# Binding the helices of flagellar FliJ

One glutamate stands out on the flagellar FliJ protein of an Acidobacteriota bacterium: it places a negative charge directly beside a phenylalanine, in a site rich in leucine and methionine.

Target sequence: MEALETLPDRMTRVELQLVQLRDEMRAEFSAIRGVGGQGLTLVGLRDEMRAEFAAIRGNAGADVTLSGLRRAIQDSEENTLRVLRDEIRAGDEETRRSLREEIRTGDEETRRYMRMLHEDVIARLAIIQEGRPPRKKR

Starting minibinder, 92 residues: MSEEEEAKKRQKYIELLFLLALILFFISQYYQKKMKKTKNKKKKKKLFKKIRKLRRKVLKIIEEIEGQLQVLASFASSSGSPSVPPFISSFI

Here is the predicted structure of the unmutated complex.
Amino acid sequence: MEALETLPDRMTRVELQLVQLRDEMRAEFSAIRGVGGQGLTLVGLRDEMRAEFAAIRGNAGADVTLSGLRRAIQDSEENTLRVLRDEIRAGDEETRRSLREEIRTGDEETRRYMRMLHEDVIARLAIIQEGRPPRKKR
Amino acid sequence: MSEEEEAKKRQKYIELLFLLALILFFISQYYQKKMKKTKNKKKKKKLFKKIRKLRRKVLKIIEEIEGQLQVLASFASSSGSPSVPPFISSFI
Repeated sequence: MEALETLPDRMTRVELQLVQLRDEMRAEFSAIRGVGGQGLTLVGLRDEMRAEFAAIRGNAGADVTLSGLRRAIQDSEENTLRVLRDEIRAGDEETRRSLREEIRTGDEETRRYMRMLHEDVIARLAIIQEGRPPRKKR
Repeated sequence: MSEEEEAKKRQKYIELLFLLALILFFISQYYQKKMKKTKNKKKKKKLFKKIRKLRRKVLKIIEEIEGQLQVLASFASSSGSPSVPPFISSFI
């Protein structure tokens, strides 16, 4: 009896992943409304992918290559991280500004409360940087 | 199974892997666009985790394709048939 992962078995597994992915995308894209509202099919998805990949090729007629796809993933990751860092920084400034305003109410009890909130924000930021879950661990 | 038949199945497998990679990449790009528009920090973080997971999966599939292409190159040398063309996506 064979217990090998043969080429046909690998192909079957990929085909099953494609089917599962199709079903998950139908549900997800219906909720998003951008693509799912137009009856998402593999053909329709392929057409939209062709439009997306035209920008990766840079030239009509050039094919998408593995190295090109790897580069596109790397560039997209760098862009995503940059956007998130900028928005996290902006959000942190808003949080600090809000806390400073509450402190300036001149109430010592309010100041003690705000100090606890500030320490909680700092603790949450430290946990995220170290890869730990938020302090509540939901 | 003959060497030619196995090579054709391996080429088909590579095409399936590439299709899966392209679809996952497209989905990651779609989520990135949604993430940029989302204001809620919790939802944004969830989208980022999905995007990163998808990108890692695409990179793993690329590695699998590269490994399969090495097998094809070795097989073609053995058979004396060096007609394995550069990888060209027929999907585009």

That glutamate is target E52. The binder meets the site mainly through its helices 1 and 2. Nothing here is measured; all structures and binding effects are a model's predictions. Each mutant is made from, and compared with, the best design so far, called the baseline.

## The binder's tail and helix 2

What does S90T do in binder helix 3?

Predicted binding stays about the same, and the baseline stands. S90 only grazes target R50 and T90 has no lasting contact, so there seems little to gain or lose.

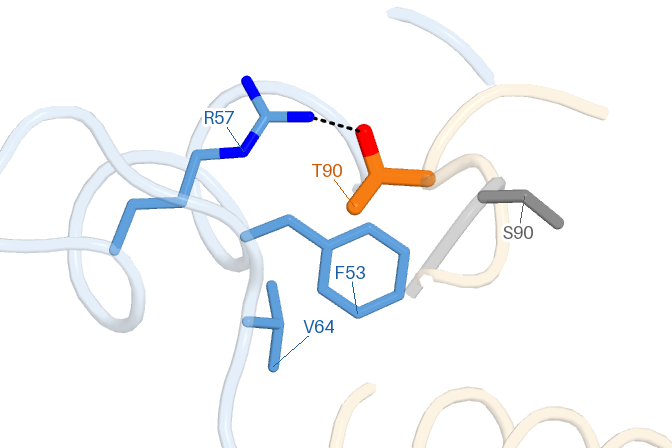
S90T near target F53, R57 and V64, with the old side chain gray, the new one orange and target residues blue. In every panel, a dashed line is a polar contact in that particular model; the text counts only contacts that most of the models share.

How does R55F/I92Q, in helix 2 and the tail, fare?

This mutant is predicted to bind more weakly and is dropped. F55 still lies against target I73, S76 and E77, but lacks arginine's salt bridge to E77 and hydrogen bonds to T80 and the S76 backbone. Q92 gives up isoleucine's packing against target F53 and V64. Either mutation could be responsible.

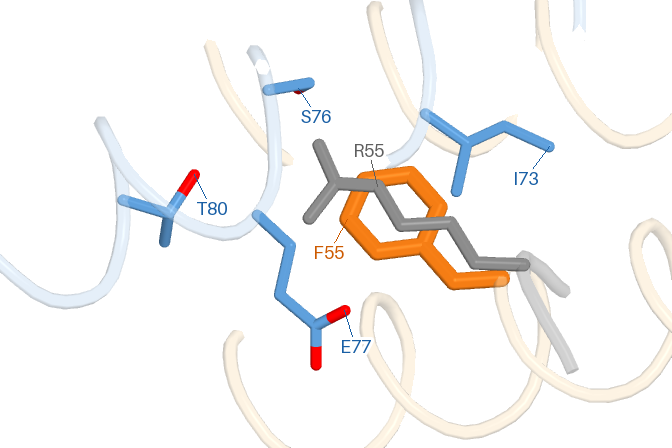
R55F with target I73, S76, E77 and T80.

## Tyrosines of helix 1

What follows from Y13R?

The model predicts weaker binding, so Y13 stays. Tyrosine covers target L7, R10 and M11, whereas arginine meets M11, V14 and L18 and pairs with E15. Binder K12 and L16 also lose their hold on M11. The new salt bridge apparently cannot repay the disturbed packing.

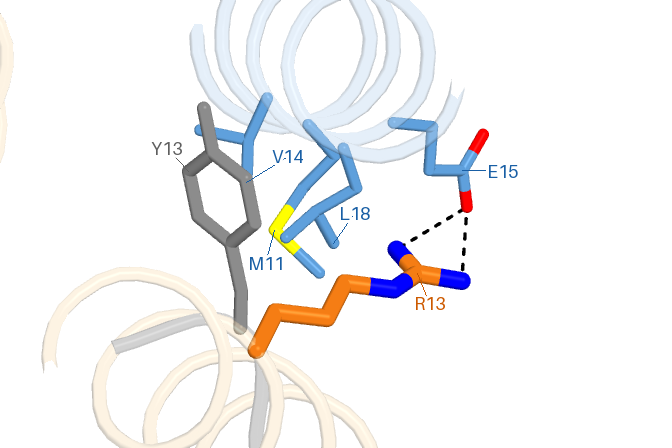
Y13R with target M11, V14, E15 and L18.

And the same exchange further along, Y30R?

Modelled binding is essentially unchanged, and the mutation is not kept. Tyrosine's contacts with target F29 and I32 give way to a salt bridge with E48, seemingly an even trade.

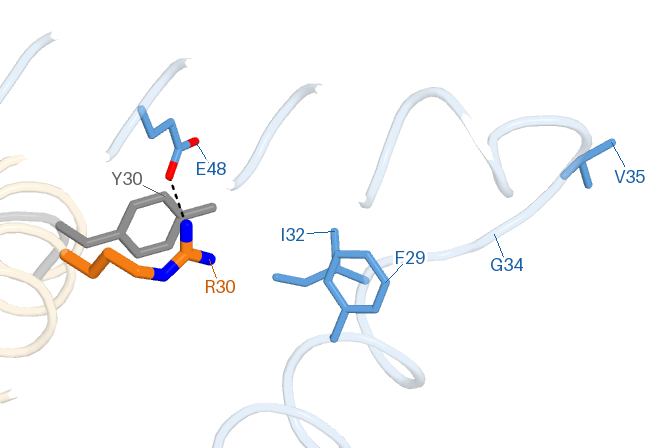
Y30R with target F29, I32 and E48.

## Hydrophobic contacts of helix 2 and the tail

What is the effect of I62E in helix 2?

It is predicted to bind more weakly and is set aside. Isoleucine nestles against target L66, L69 and R70. Glutamate forms a salt bridge with R70 but leaves L69, and holding a charge beside these leucines probably costs more than the pairing returns.

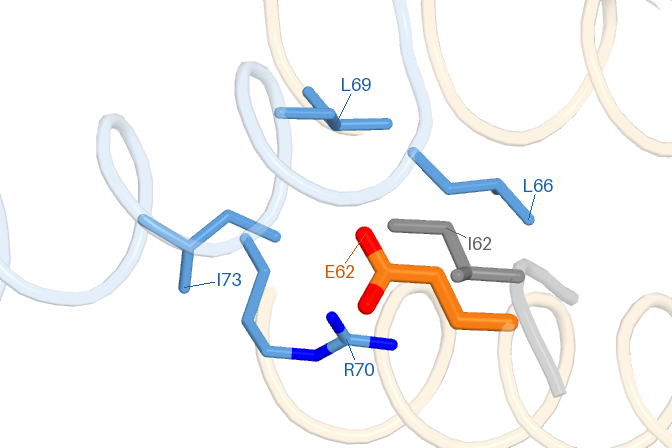
I62E with target L66, L69, R70 and I73.

How does F48L/I92F compare?

The prediction is about level, leaving the baseline in place. In helix 2, F48 spans target T80, L81 and L84, while the smaller leucine reaches only L84. Binder residue 92 moves from target F53 and V64 to M49. The effects may both be small, or they may cancel.

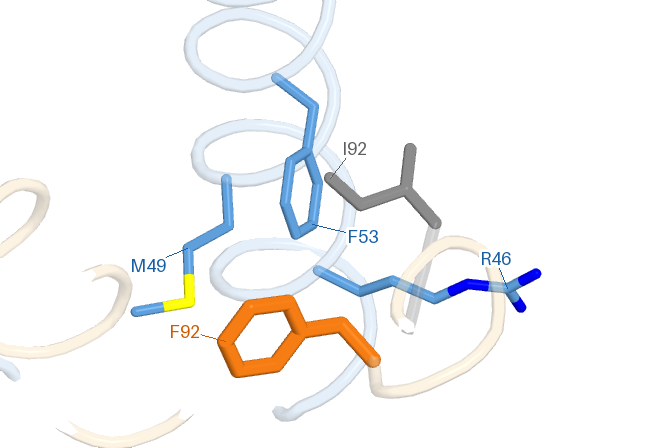
I92F with target R46, M49 and F53.

## The middle of helix 1

What happens with F26V/Y30K?

The mutant is predicted to bind more tightly and becomes the baseline. F26 touches target F29, L45, E48, M49 and E52; valine retains only M49 and E52. K30 keeps tyrosine's contact with target F29, leaves I32 and forms a salt bridge with E52, which binder K33 relinquishes.

Elsewhere, binder L19, Q29 and F91 gain contacts with target R46, I56 and L66, respectively, while binder I92 leaves target F53. Less bulk may let the helix settle differently, or lysine may suit E52, but neither mutation is tested alone.

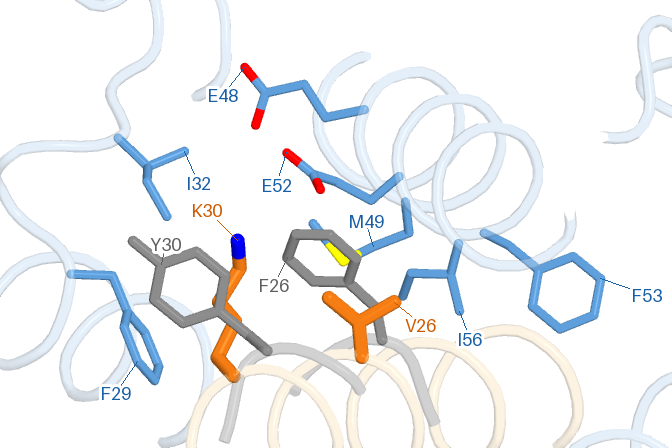
F26V/Y30K with target F29, I32, M49 and E52.

Does I23L, a swap between isomers, make a difference?

Tighter binding is predicted, and L23 joins V26 and K30 in the baseline. I23 contacts target L21, L45 and M49. Leucine leaves L45 but adds L18 and M25, and binder K30 also reaches M25. Branching further from the backbone may fit this hydrophobic patch better, and leucine generally favors helices.

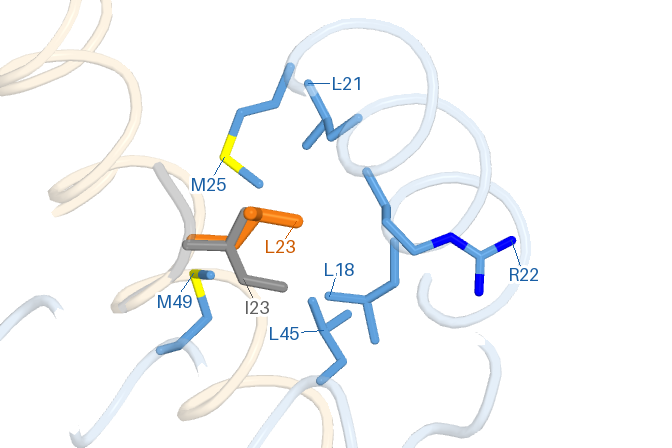
I23L with target L18, L21, M25, L45 and M49.

## Around the target's loop and neighboring helices

What does E63T do in binder helix 2?

Computed binding hardly moves, so E63 remains. Both side chains merely brush target R70. The salt bridge from binder K30 to target E52 disappears, suggesting that it is not decisive by itself.

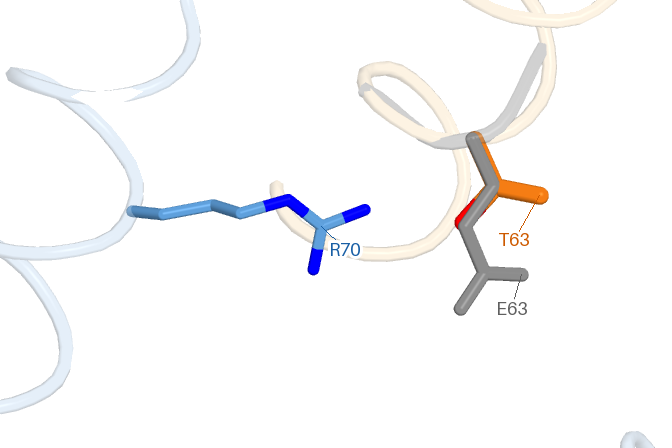
E63T beside target R70.

How does F18Y/M35F, in helix 1, turn out?

The pair is predicted to bind more weakly and is discarded. F18 rests against target V64, T65 and L66, where a loop enters a helix; tyrosine keeps only V64. F35 retains methionine's contacts with target T80 and L84 and adds V83. The lost packing points toward position 18, though this mutant cannot separate the mutations.

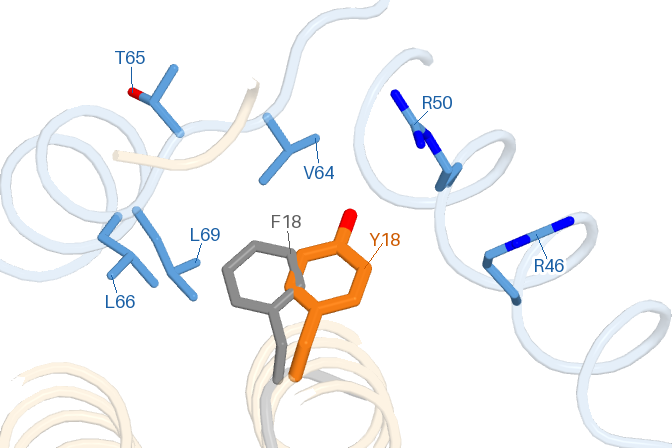
F18Y with target V64, T65 and L66.

What comes of Q32F in the same helix?

Predicted binding is similar, and Q32 stays. A hydrogen bond to target T80 is replaced by ring packing against that residue. Threonine has both a hydroxyl and a methyl group, which may explain why either partner serves.

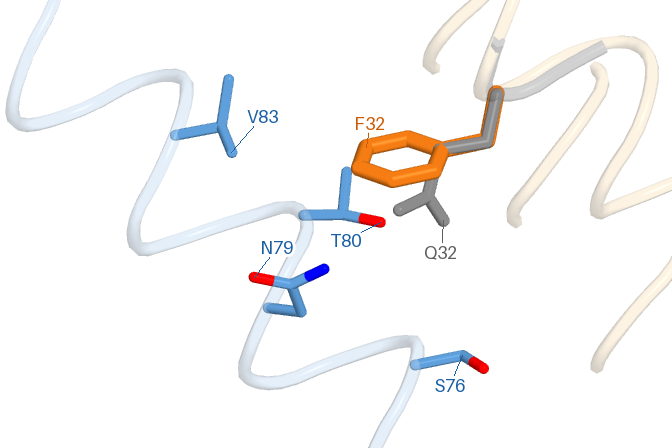
Q32F with target S76, N79, T80 and V83.

What about the nearby pair I27T/Q29E?

The model sees no clear change in binding, and neither mutation is carried forward. Threonine, branched like isoleucine, preserves the contacts with target L21 and M25. Glutamate, shaped like glutamine, still touches target I56 and hydrogen-bonds to S76.

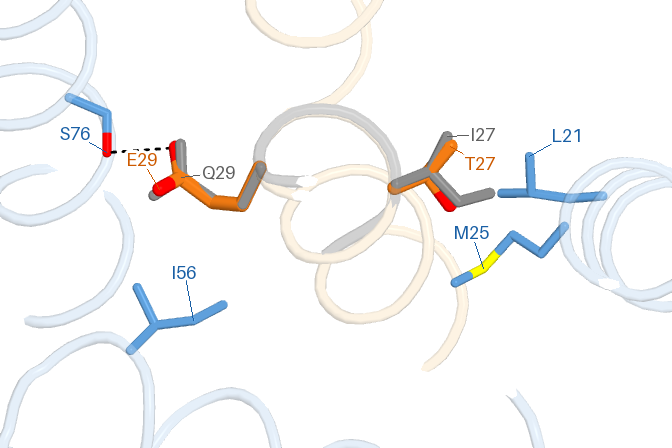
I27T/Q29E with target L21, M25, I56 and S76.

What does F18Y do on its own?

It is predicted to bind more weakly, so F18 remains. Tyrosine touches target V64 and hydrogen-bonds to its backbone, but loses T65 and L66. Binder F91 also loses its backbone hydrogen bond with L66, and binder L23 leaves target M25. The added hydroxyl seems to draw the ring out of place, a penalty that does not require M35F.

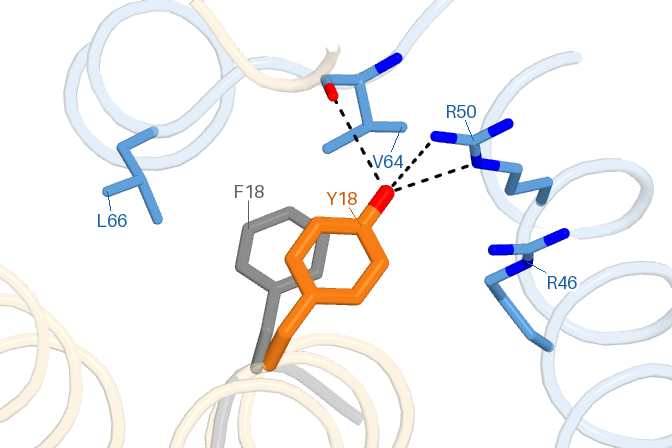
F18Y with target R46, R50, V64 and L66.

## The rim of the interface

How does the tail respond to I92T?

Expected binding is much the same, and the baseline holds. In this baseline I92 only skims target T65 and S67, and threonine skims S67, so little packing is at stake.

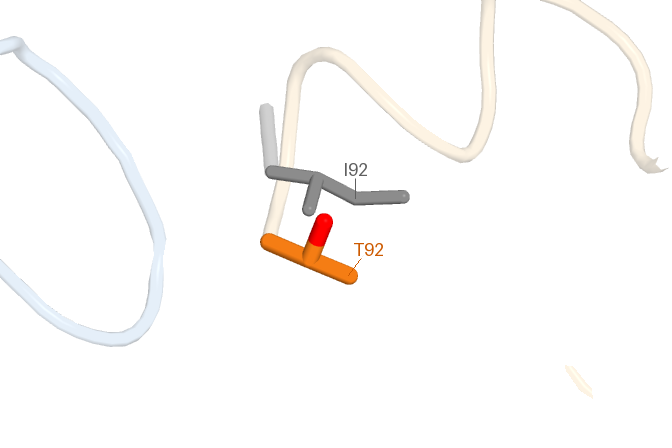
I92T, with no target residue close enough to be drawn.

What if helix 2 changes too, in K44R/I92T?

This mutant is predicted to bind about as tightly as the baseline and is not adopted. Arginine keeps lysine's salt bridge with target E87 but leaves L84, while binder M35 loses target T80 and L84. Residue 92 remains marginal. The contacts do not explain why these losses go unpenalized.

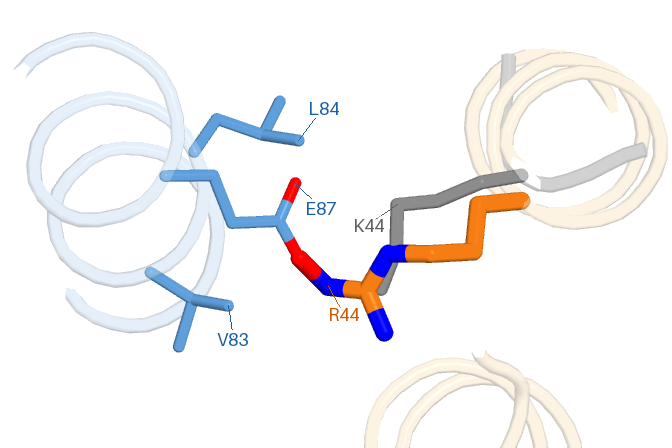
K44R with target V83, L84 and E87.

What does K30R do in helix 1?

Modelled binding is comparable, so K30 stays. Arginine loses target M25 but keeps the F29 contact and the E52 salt bridge. Either long, positive side chain appears to suit this spot.

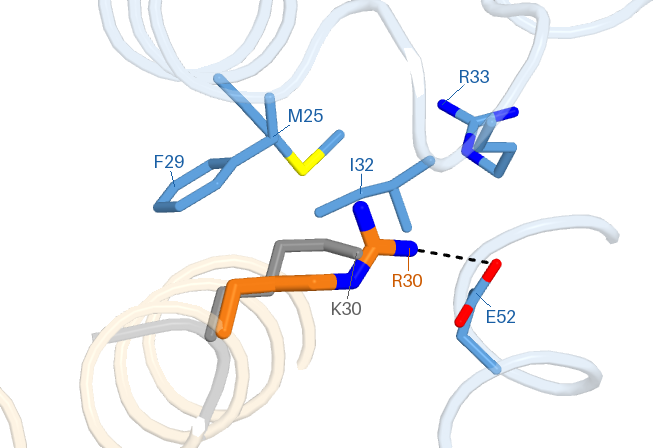
K30R with target M25, F29 and E52.

## The interface as a whole

The best design carries I23L/F26V/Y30K and is predicted to bind far more tightly than the starting design.

Its sequence: MSEEEEAKKRQKYIELLFLLALLLFVISQKYQKKMKKTKNKKKKKKLFKKIRKLRRKVLKIIEEIEGQLQVLASFASSSGSPSVPPFISSFI

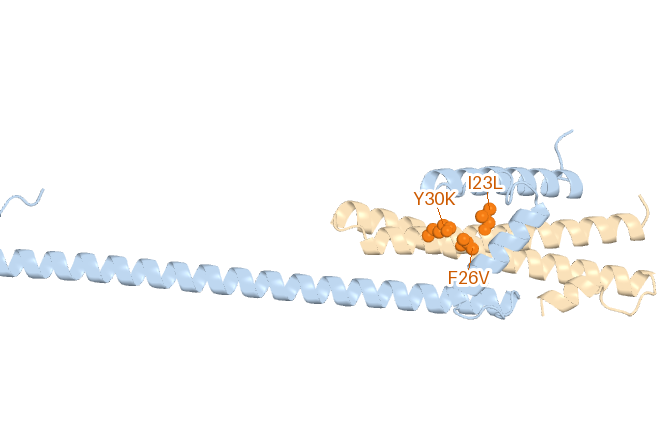
The final complex, with the target pale blue, the binder pale orange and side chains that differ from the start as orange spheres.

The predictions favor a long hydrophobic face on the binder. Y13 covers target L7 and M11, F18 sits against target V64 to L66, and I62 meets target L66 and L69. Leucine is preferred to isoleucine at position 23, among target L18, L21, M25 and M49. Binder L19, L20 and F25 also line this face, though no mutant tests them.

Near target E52, the favored combination is a small hydrophobic residue at binder position 26 with lysine or arginine at 30. Binder R55 is worth keeping for its polar bonds to target S76, E77 and T80, although the evidence comes from a double mutant. Binder positions 32, 63 and 90 tolerate the substitutions tried, as does 92 when given threonine.

Above all, the predictions favor preserving hydrophobic packing over trading it for a new polar bond at binder positions 13, 18 and 62: avoid arginine at 13, tyrosine at 18 and glutamate at 62.